# Nanobody substitutions against a Rubritalea DUF5069 protein

Target, a DUF5069 domain-containing protein from Rubritalea (possibly a single domain): MAENITFPRSSKDEIDELPYFLRMCHKIRLRAVGELHQDYHKNLGKVLDLYTCQLLKIEYASLVEAIVTQGLDDQGALDWAYENGVKPESPQKDWWCSFARNLGFRDHLSERLADRKKTAGLAHRNDICSFFDFMDAEEGR

Starting nanobody (VHH): QVQLQESGGGLVQAGGSLRLSCAASGSIRIIFYAGWYRQAPGKQREFVAISLGDDTYSAGSVKGRFTISRDNAKNTVYLQMNSLEPEDTAVYYCNVIQNFEQYWGQGTQVTVSA

Structure prediction before any mutation:
Amino acid sequence: MAENITFPRSSKDEIDELPYFLRMCHKIRLRAVGELHQDYHKNLGKVLDLYTCQLLKIEYASLVEAIVTQGLDDQGALDWAYENGVKPESPQKDWWCSFARNLGFRDHLSERLADRKKTAGLAHRNDICSFFDFMDAEEGR
Amino acid sequence: QVQLQESGGGLVQAGGSLRLSCAASGSIRIIFYAGWYRQAPGKQREFVAISLGDDTYSAGSVKGRFTISRDNAKNTVYLQMNSLEPEDTAVYYCNVIQNFEQYWGQGTQVTVSA
């Protein structure tokens, strides 16, 4: 019998032209109801979660508290983030989005990505060039 | 149907430590969210530390100094407060969420003297 795992939504999904924010919020909601697979727990608030919070000038802990205690949906969470941090604007928004979409491609994490692909049995997938691609492939997208 | 009782507050000198407890009673089910909040005179209540399952998070102002924990066997949530500063003086409240309802304790006073 195949095991079914509830995956977070894709890192590529956007709100207000920002990638990853929707995935970060989805992981928070899944964790809050005990439905986030254990493999995701140790990286909550780290790496792209952290980088997204840095762009918005918010603290991850504050976002978790707001989403859970106020029951914020995606737009509500974004509105909260803009009110309590900043709304990013071009060109810095564009630079950040390019950084996020390309993390792992010809950068300081490229060897890490290659190692992750090997461990996941995806070394043959030459179309996986970034951690966004890797997360989609690992989660069957 | 859940009742929360804080304890452990008091007067402490700057640099000292204090441990708050929050005992939950009543119709307790699985609680994934517990939190500690504080409110100083004339200020809005702010979160201090939260627990979501086994994951814990602290507000930036107390990060590294305050740690939330829990003992599920005793239905008790704790806040360990180290390196206390006069600015930490406030009434501290615990909060839990169960079945989409929030429950609050009555608060316990923490006073940090210079």

The site lay mainly on two helical stretches of the target, Ile28 to Val33 and Tyr60 to Thr69, bordered by Gly34, His41 and Leu44. All structures and outcomes below were computed, not measured, and remain unverified predictions. Numbering is sequential along each chain, with no antibody scheme.

In the starting nanobody, framework Phe47 and CDR2 residues Ile50 and Tyr57 covered the target's Tyr60 to Glu65 region, where framework Tyr37 hydrogen bonded to Glu65. The binder's Tyr33, Ile97 and Gln102 met the far end of that helix, while its Phe32, Leu52 and Asp55 faced the target's Arg31 to Gly34 segment.

## Step 1: Tyr33→Leu and Tyr57→Arg

Tyr33→Leu in CDR1 and Tyr57→Arg in CDR2 gave a large predicted loss against the starting design. Tyr33 had rested on target Val68 and Thr69, and Tyr57 on target Tyr60, Ala61 and Val64. The variant could not be placed reliably on the target. Removing aromatic cover from both ends of the helix, and bringing a charge to a largely nonpolar patch, may explain this. Both substitutions were dropped.

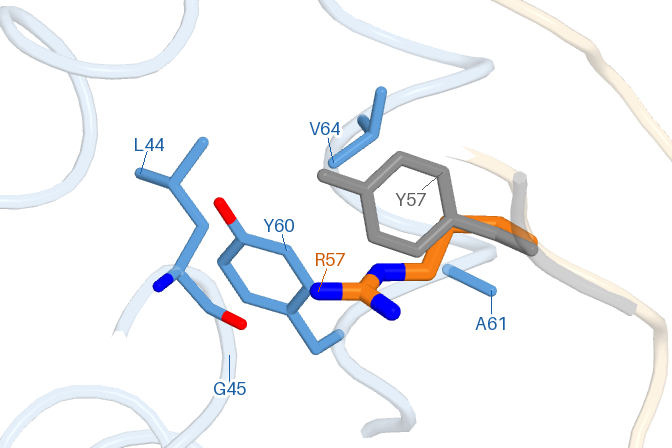
Tyr57→Arg overlaid on the earlier pose near target Tyr60, Ala61 and Val64, with the old side chain gray, the new one orange and target residues blue. Dashes in these pictures mark polar contacts in a single prediction; the description keeps to bonds found in a majority of the models.

## Step 2: Leu52→Ile and Asp55→Leu

With Leu52→Ile and Asp55→Leu, both in CDR2, the nanobody was predicted to bind far worse. Leu52 had touched target Arg31 and Ala32 and formed a backbone hydrogen bond with Arg31, while Asp55 made a salt bridge to that arginine. No dependable binding mode emerged. Leucine may have been too nonpolar for position 55, although the change at 52 could also have contributed. The starting design was retained.

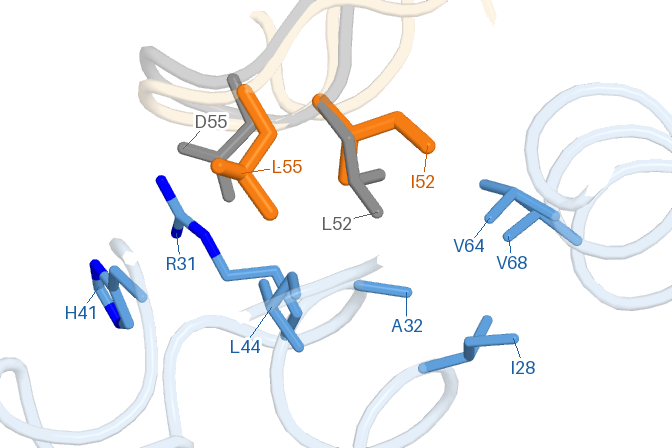
Leu52→Ile and Asp55→Leu overlaid on the earlier pose near target Arg31, Ala32, His41 and Leu44.

## Step 3: Ile50→Phe and Phe100→Trp

The calculation favored Ile50→Phe in CDR2 together with Phe100→Trp in CDR3. Phe50 kept the isoleucine's contacts with target Val64 and Glu65 and added Ala61. Phe100 had made no lasting contact, whereas the larger tryptophan reached target Val33. The binder's Leu52 also picked up target Val68. Both new side chains probably buried more nonpolar surface, though their shares could not be separated. This became the best design so far.

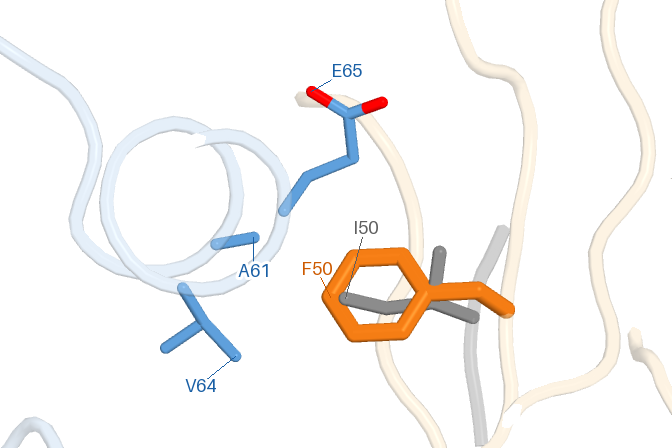
Ile50→Phe beside target Ala61, Val64 and Glu65.

## Step 4: Phe50→Leu and Tyr57→Trp

Phe50→Leu and Tyr57→Trp, both in CDR2, produced a better predicted binder than the step 3 design. Leu50 gave up target Ala61 but held Val64 and Glu65. Trp57 kept the tyrosine's contacts with target Tyr60 and Ala61 and extended to Leu44. The binder's Leu52 shifted from target Val68 to Val64, and its Gly60 regained a backbone hydrogen bond to target Glu59. The broad indole ring plausibly suited this hydrophobic edge, but it was not tested alone. Both substitutions were carried forward.

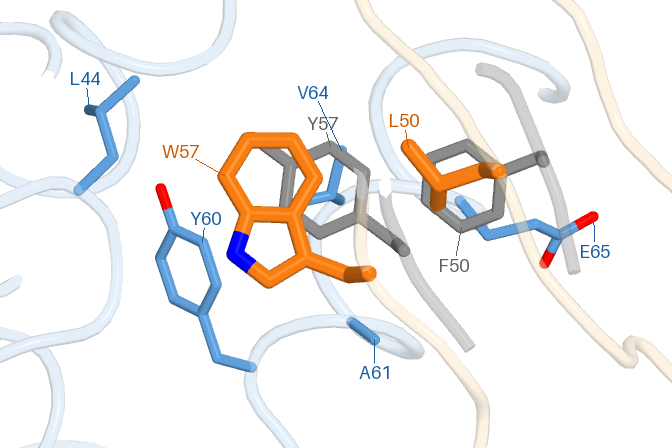
Phe50→Leu and Tyr57→Trp with target Leu44, Tyr60, Ala61, Val64 and Glu65.

## Step 5: Asp54→Ser and Asn95→Thr

Asp54→Ser in CDR2 and Asn95→Thr in CDR3 were expected to hurt badly. Asp54 had only grazed target Arg31, and Asn95 had been similarly marginal at target Thr69, yet the variant's placement became uncertain. Such faint contacts did not explain the result; an effect on loop shape was possible. The step 4 design remained the best design so far.

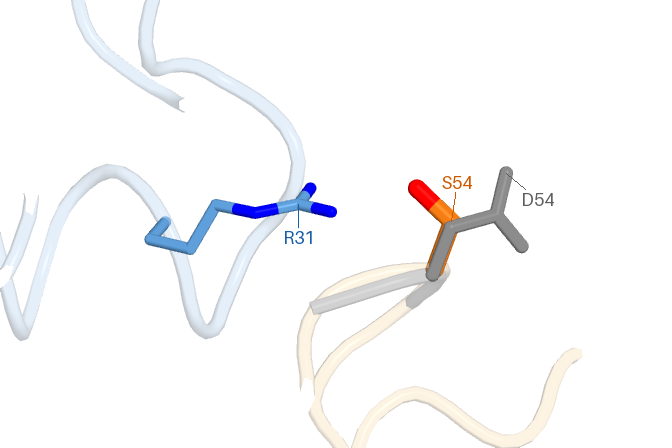
Asp54→Ser near target Arg31.

## Step 6: Leu50→Ser and Gly53→Tyr

The CDR2 pair Leu50→Ser and Gly53→Tyr was strongly disfavored by the calculation. Leu50 had covered target Val64 and Glu65, and Gly53 had lain just within reach of target Arg31. The model found no convincing arrangement for the variant. A small polar serine would leave the valine poorly covered, and a bulky ring in place of glycine could crowd or distort the loop. Neither was kept.

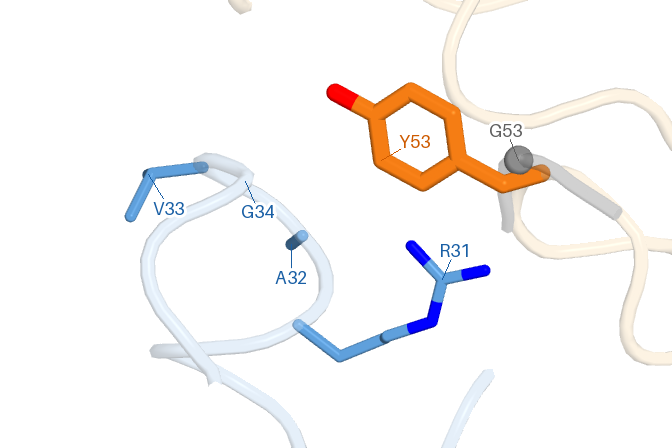
Gly53→Tyr near target Arg31, Ala32, Val33 and Gly34.

## Step 7: Tyr33→Gly, Leu50→Val, Gly53→Pro and Asp55→Val

Combining Tyr33→Gly in CDR1 with Leu50→Val, Gly53→Pro and Asp55→Val in CDR2 made a much poorer predicted binder, with no well-defined complex. The set removed the ring over target Val68 and Thr69, shortened the side chain over Val64 and Glu65, and took away the charge paired with Arg31. Proline would also restrict the backbone where glycine had allowed freedom. Any of these could have mattered, and all were discarded.

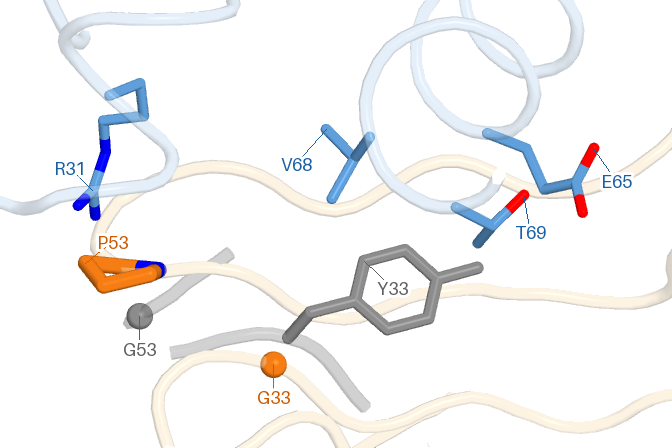
Gly53→Pro and Tyr33→Gly overlaid on the earlier pose near target Arg31, Glu65, Val68 and Thr69.

## Step 8: Phe32→Leu, Leu50→Ile, Leu52→Thr and Gln102→Met

A large predicted loss followed Phe32→Leu, Leu50→Ile, Leu52→Thr and Gln102→Met, which spanned all three CDRs. Phe32 had lain along target Ala32, Val33 and Gly34, Leu50 against Val64 and Glu65, and Leu52 against Arg31, Ala32 and Val64. Gln102 had hydrogen bonded to the backbone of target Thr69. The variant's position was unresolved. Threonine offers less nonpolar surface than leucine, and methionine lacks glutamine's amide, so either might have weakened the fit. The step 4 design stood.

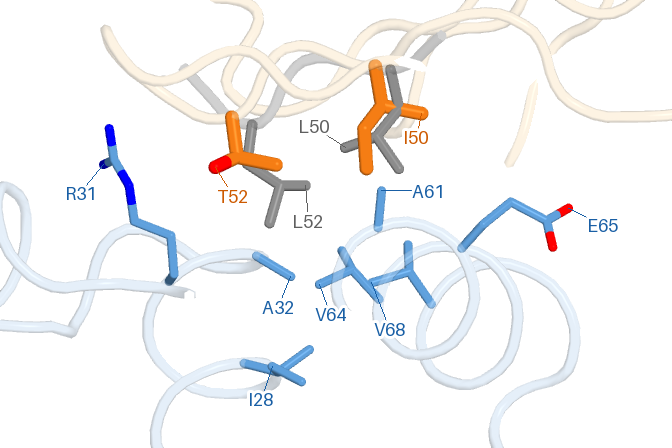
Leu52→Thr and Leu50→Ile with target Arg31, Ala32, Ala61, Val64 and Glu65.

## Step 9: Leu52→Ile and Trp100→Ile

The variant carrying Leu52→Ile in CDR2 and Trp100→Ile in CDR3 was predicted to bind worse. Ile52 preserved the backbone hydrogen bond to target Arg31 and the contacts with Arg31 and Ala32, but lost Val64. Ile100 no longer reached target Val33 or any other residue consistently. Isoleucine branches closer to the backbone than leucine and is much smaller than tryptophan, so both positions probably lost reach. The pair was not adopted.

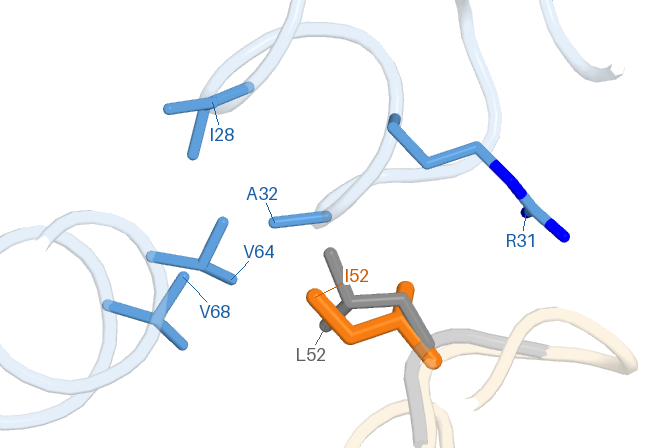
Leu52→Ile among target Ile28, Arg31, Ala32, Val64 and Val68.

## Step 10: Trp57→Ile and Ser58→Tyr

In CDR2, Trp57→Ile with Ser58→Tyr was expected to hurt severely. Trp57 had spanned target Leu44, Tyr60 and Ala61, while Ser58 only brushed Ala61. No trustworthy complex was obtained. As in step 1, the loss of an aromatic ring at 57 was a plausible cause, although the added bulk at 58 could also have interfered. Neither substitution was retained.

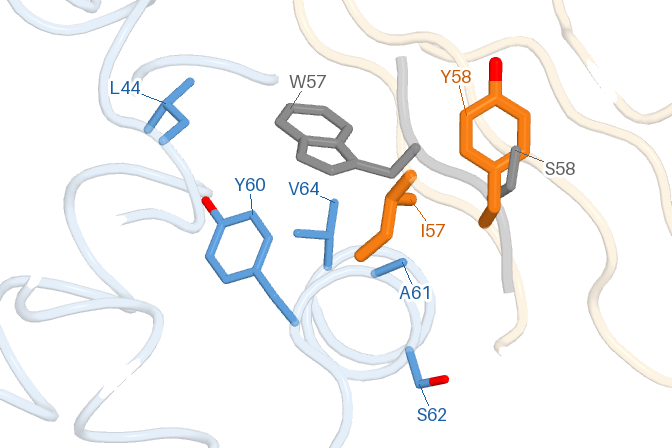
Trp57→Ile and Ser58→Tyr overlaid on the earlier pose near target Leu44, Tyr60 and Ala61.

## Step 11: Phe32→His, Ala34→Leu, Leu50→Ile and Ile97→Val

Phe32→His and Ala34→Leu in CDR1, Leu50→Ile in CDR2 and Ile97→Val in CDR3 together gave a predicted gain over the step 4 design. His32 kept the ring contacts with target Ala32, Val33 and Gly34, and Val97 stayed on target Val68 and Thr69. Ile50 added target Ala61 to Val64 and Glu65. Position 34 of the binder had no persistent target contact before or after.

Elsewhere, the binder's Trp100 spread onto target Arg29, Ala32 and Val68. Leu52 and Asp55 lost their hydrogen bond and salt bridge to target Arg31, and Trp57 left target Leu44. Deeper seating of Trp100 between the helices may have outweighed these losses, but no single substitution could be credited. This became the best design so far.

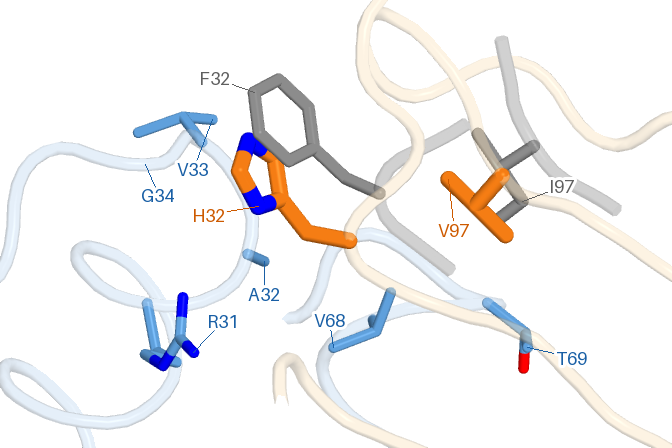
Phe32→His and Ile97→Val with target Ala32, Val33, Gly34, Val68 and Thr69.

## Step 12: Asp55→Ser and Asn99→Arg

Asp55→Ser in CDR2 and Asn99→Arg in CDR3 left predicted binding about the same. Asp55 now only skirted target His41 and Leu44, and serine formed a hydrogen bond to the His41 backbone. The binder's Trp57 recovered target Leu44, while position 99 engaged the target with neither side chain. A hydrogen bond at the rim competes with water, which may be why it added little. The step 11 design was retained.

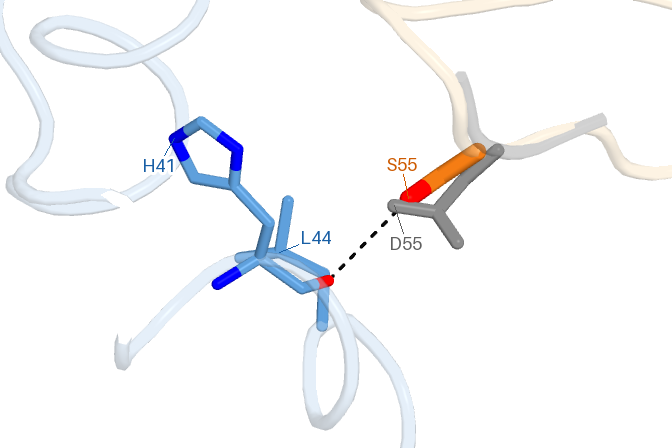
Asp55→Ser beside target His41 and Leu44.

## Step 13: Tyr33→Phe, Ile50→Arg, Leu52→Tyr and Asp54→Glu

The calculation heavily disfavored Tyr33→Phe in CDR1 combined with Ile50→Arg, Leu52→Tyr and Asp54→Glu in CDR2, and gave no reliable placement. Tyr33 had covered target Glu65, Val68 and Thr69; Ile50, Ala61, Val64 and Glu65; and Leu52, Arg31, Ala32 and Val64. Asp54 had been peripheral to target Arg31. Despite the nearby glutamate, a charged arginine at 50 probably suited the nonpolar surface poorly, and tyrosine may have been too large at 52. The set was dropped without the milder changes being separately assessed.

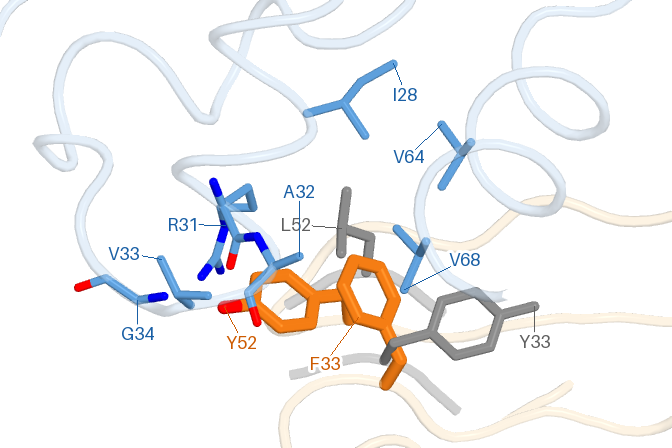
Leu52→Tyr and Tyr33→Phe overlaid on the earlier pose near target Arg31, Ala32, Val64 and Val68.

## Step 14: Arg29→Ser and Asp55→Ser

Predicted binding was essentially unchanged by Arg29→Ser in the binder's CDR1 and Asp55→Ser in CDR2. Position 29 made no sustained contact in either form. This time Ser55 merely grazed target His41 and Leu44, so its hydrogen bond in step 12 appeared fragile. Renewed contacts of binder Trp57 with target Leu44 and binder Gly60 with target Glu59 brought no clear benefit, and the pair was not kept.

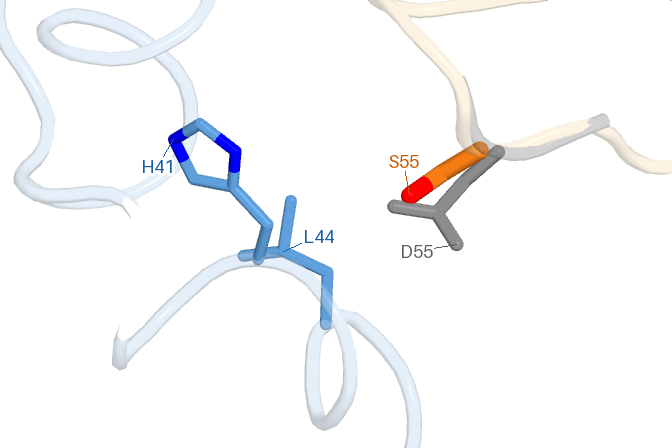
Asp55→Ser with target His41 and Leu44.

## Step 15: Arg29→Ser and Asn99→Arg

Pairing the binder's Arg29→Ser with Asn99→Arg was neutral in the calculation. Neither loop position held a target contact before or after. Together with steps 12 and 14, this suggested that positions 29, 55 and 99 tolerated these polar exchanges because they lay outside the core of the interface. The step 11 design remained in place.

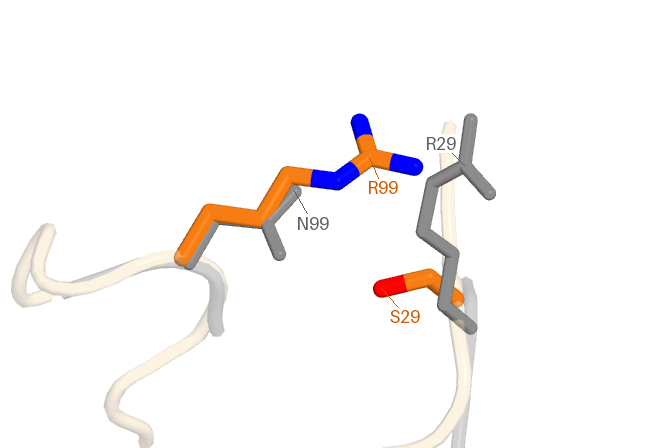
Arg29→Ser and Asn99→Arg, with no target residue close enough to be drawn.

## Step 16: Gly53→Ser and Gln102→Lys

Gly53→Ser in CDR2 and Gln102→Lys in CDR3 yielded a far poorer predicted binder. Whereas glycine had scarcely met target Arg31, Ser53 hydrogen bonded to it, and the binder's Asp55 re-formed its salt bridge. Lys102 still touched target Thr69 but lost the hydrogen bond to its backbone, and binder Trp100 lost target Arg29. The lost bond or a strained CDR2 may have outweighed the new polar contacts, although the contacts alone hardly explained so large a drop. Both substitutions were discarded.

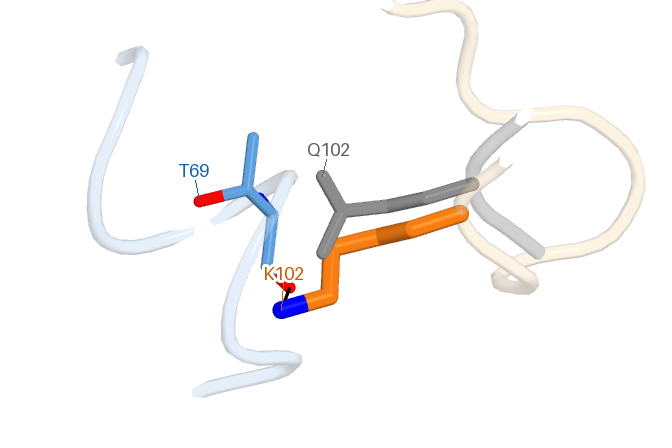
Gln102→Lys beside target Thr69.

## Step 17: His32→Ile, Ile50→Val, Trp57→Ile and Trp100→Tyr

With His32→Ile, Ile50→Val, Trp57→Ile and Trp100→Tyr, the nanobody was predicted to bind much worse and had no credible binding mode. The set removed the rings over target Ala32 to Gly34 and over Tyr60 and Ala61, and shortened the side chain on Val64. It also shrank the ring that had joined target Arg29, Ala32, Val33 and Val68. Reduced cover across the site was the likely cause, and none was carried forward.

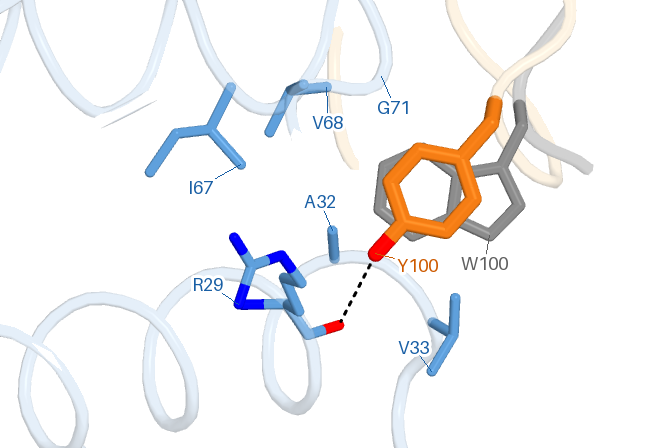
Trp100→Tyr near target Arg29, Ala32, Val33 and Val68.

## Resulting design

The step 11 design was the best overall: QVQLQESGGGLVQAGGSLRLSCAASGSIRIIHYLGWYRQAPGKQREFVAISLGDDTWSAGSVKGRFTISRDNAKNTVYLQMNSLEPEDTAVYYCNVVQNWEQYWGQGTQVTVSA

It was predicted to bind far better than the start, with a confidently modelled interface. It carried Phe32→His, Ala34→Leu, Tyr57→Trp, Ile97→Val and Phe100→Trp, while position 50 had returned to isoleucine.

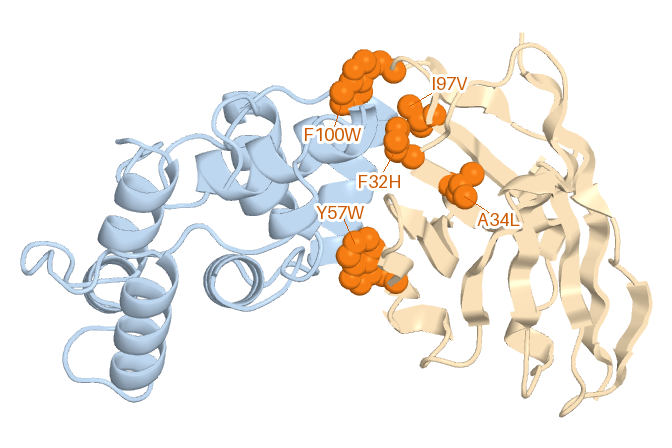
The whole final complex, with the target pale blue, the binder pale orange and side chains that differ from the start as orange spheres.

## What the predictions favored at this site

The predictions favored broad, mostly nonpolar cover of both target helices. Binder Trp100 bridged them at target Ala32, Val33 and Val68. Rings were also preferred at binder position 57 (Trp or Tyr) over target Tyr60 and Ala61, at 33 (Tyr) over Val68 and Thr69, and at 32 (His or Phe) near Gly34. Between them, the better designs had Ile, Leu or Phe at 50, Leu at 52, and Val or Ile at 97.

The lasting polar anchors were binder Tyr37 to target Glu65 and binder Gln102 to the target Thr69 backbone. Framework Tyr37 and Phe47 stayed in the interface but were never varied. The salt bridge to target Arg31 appeared dispensable, and binder positions 29, 55 and 99 accepted the polar replacements tried.

Because substitutions always came in groups, the cautions are inferences. The predictions argued against small or charged residues at binder position 50, nonaromatic residues at 32, 57 and 100, aliphatic residues at 55, and replacement of Tyr33, Leu52, Gly53, Asp54 or Gln102.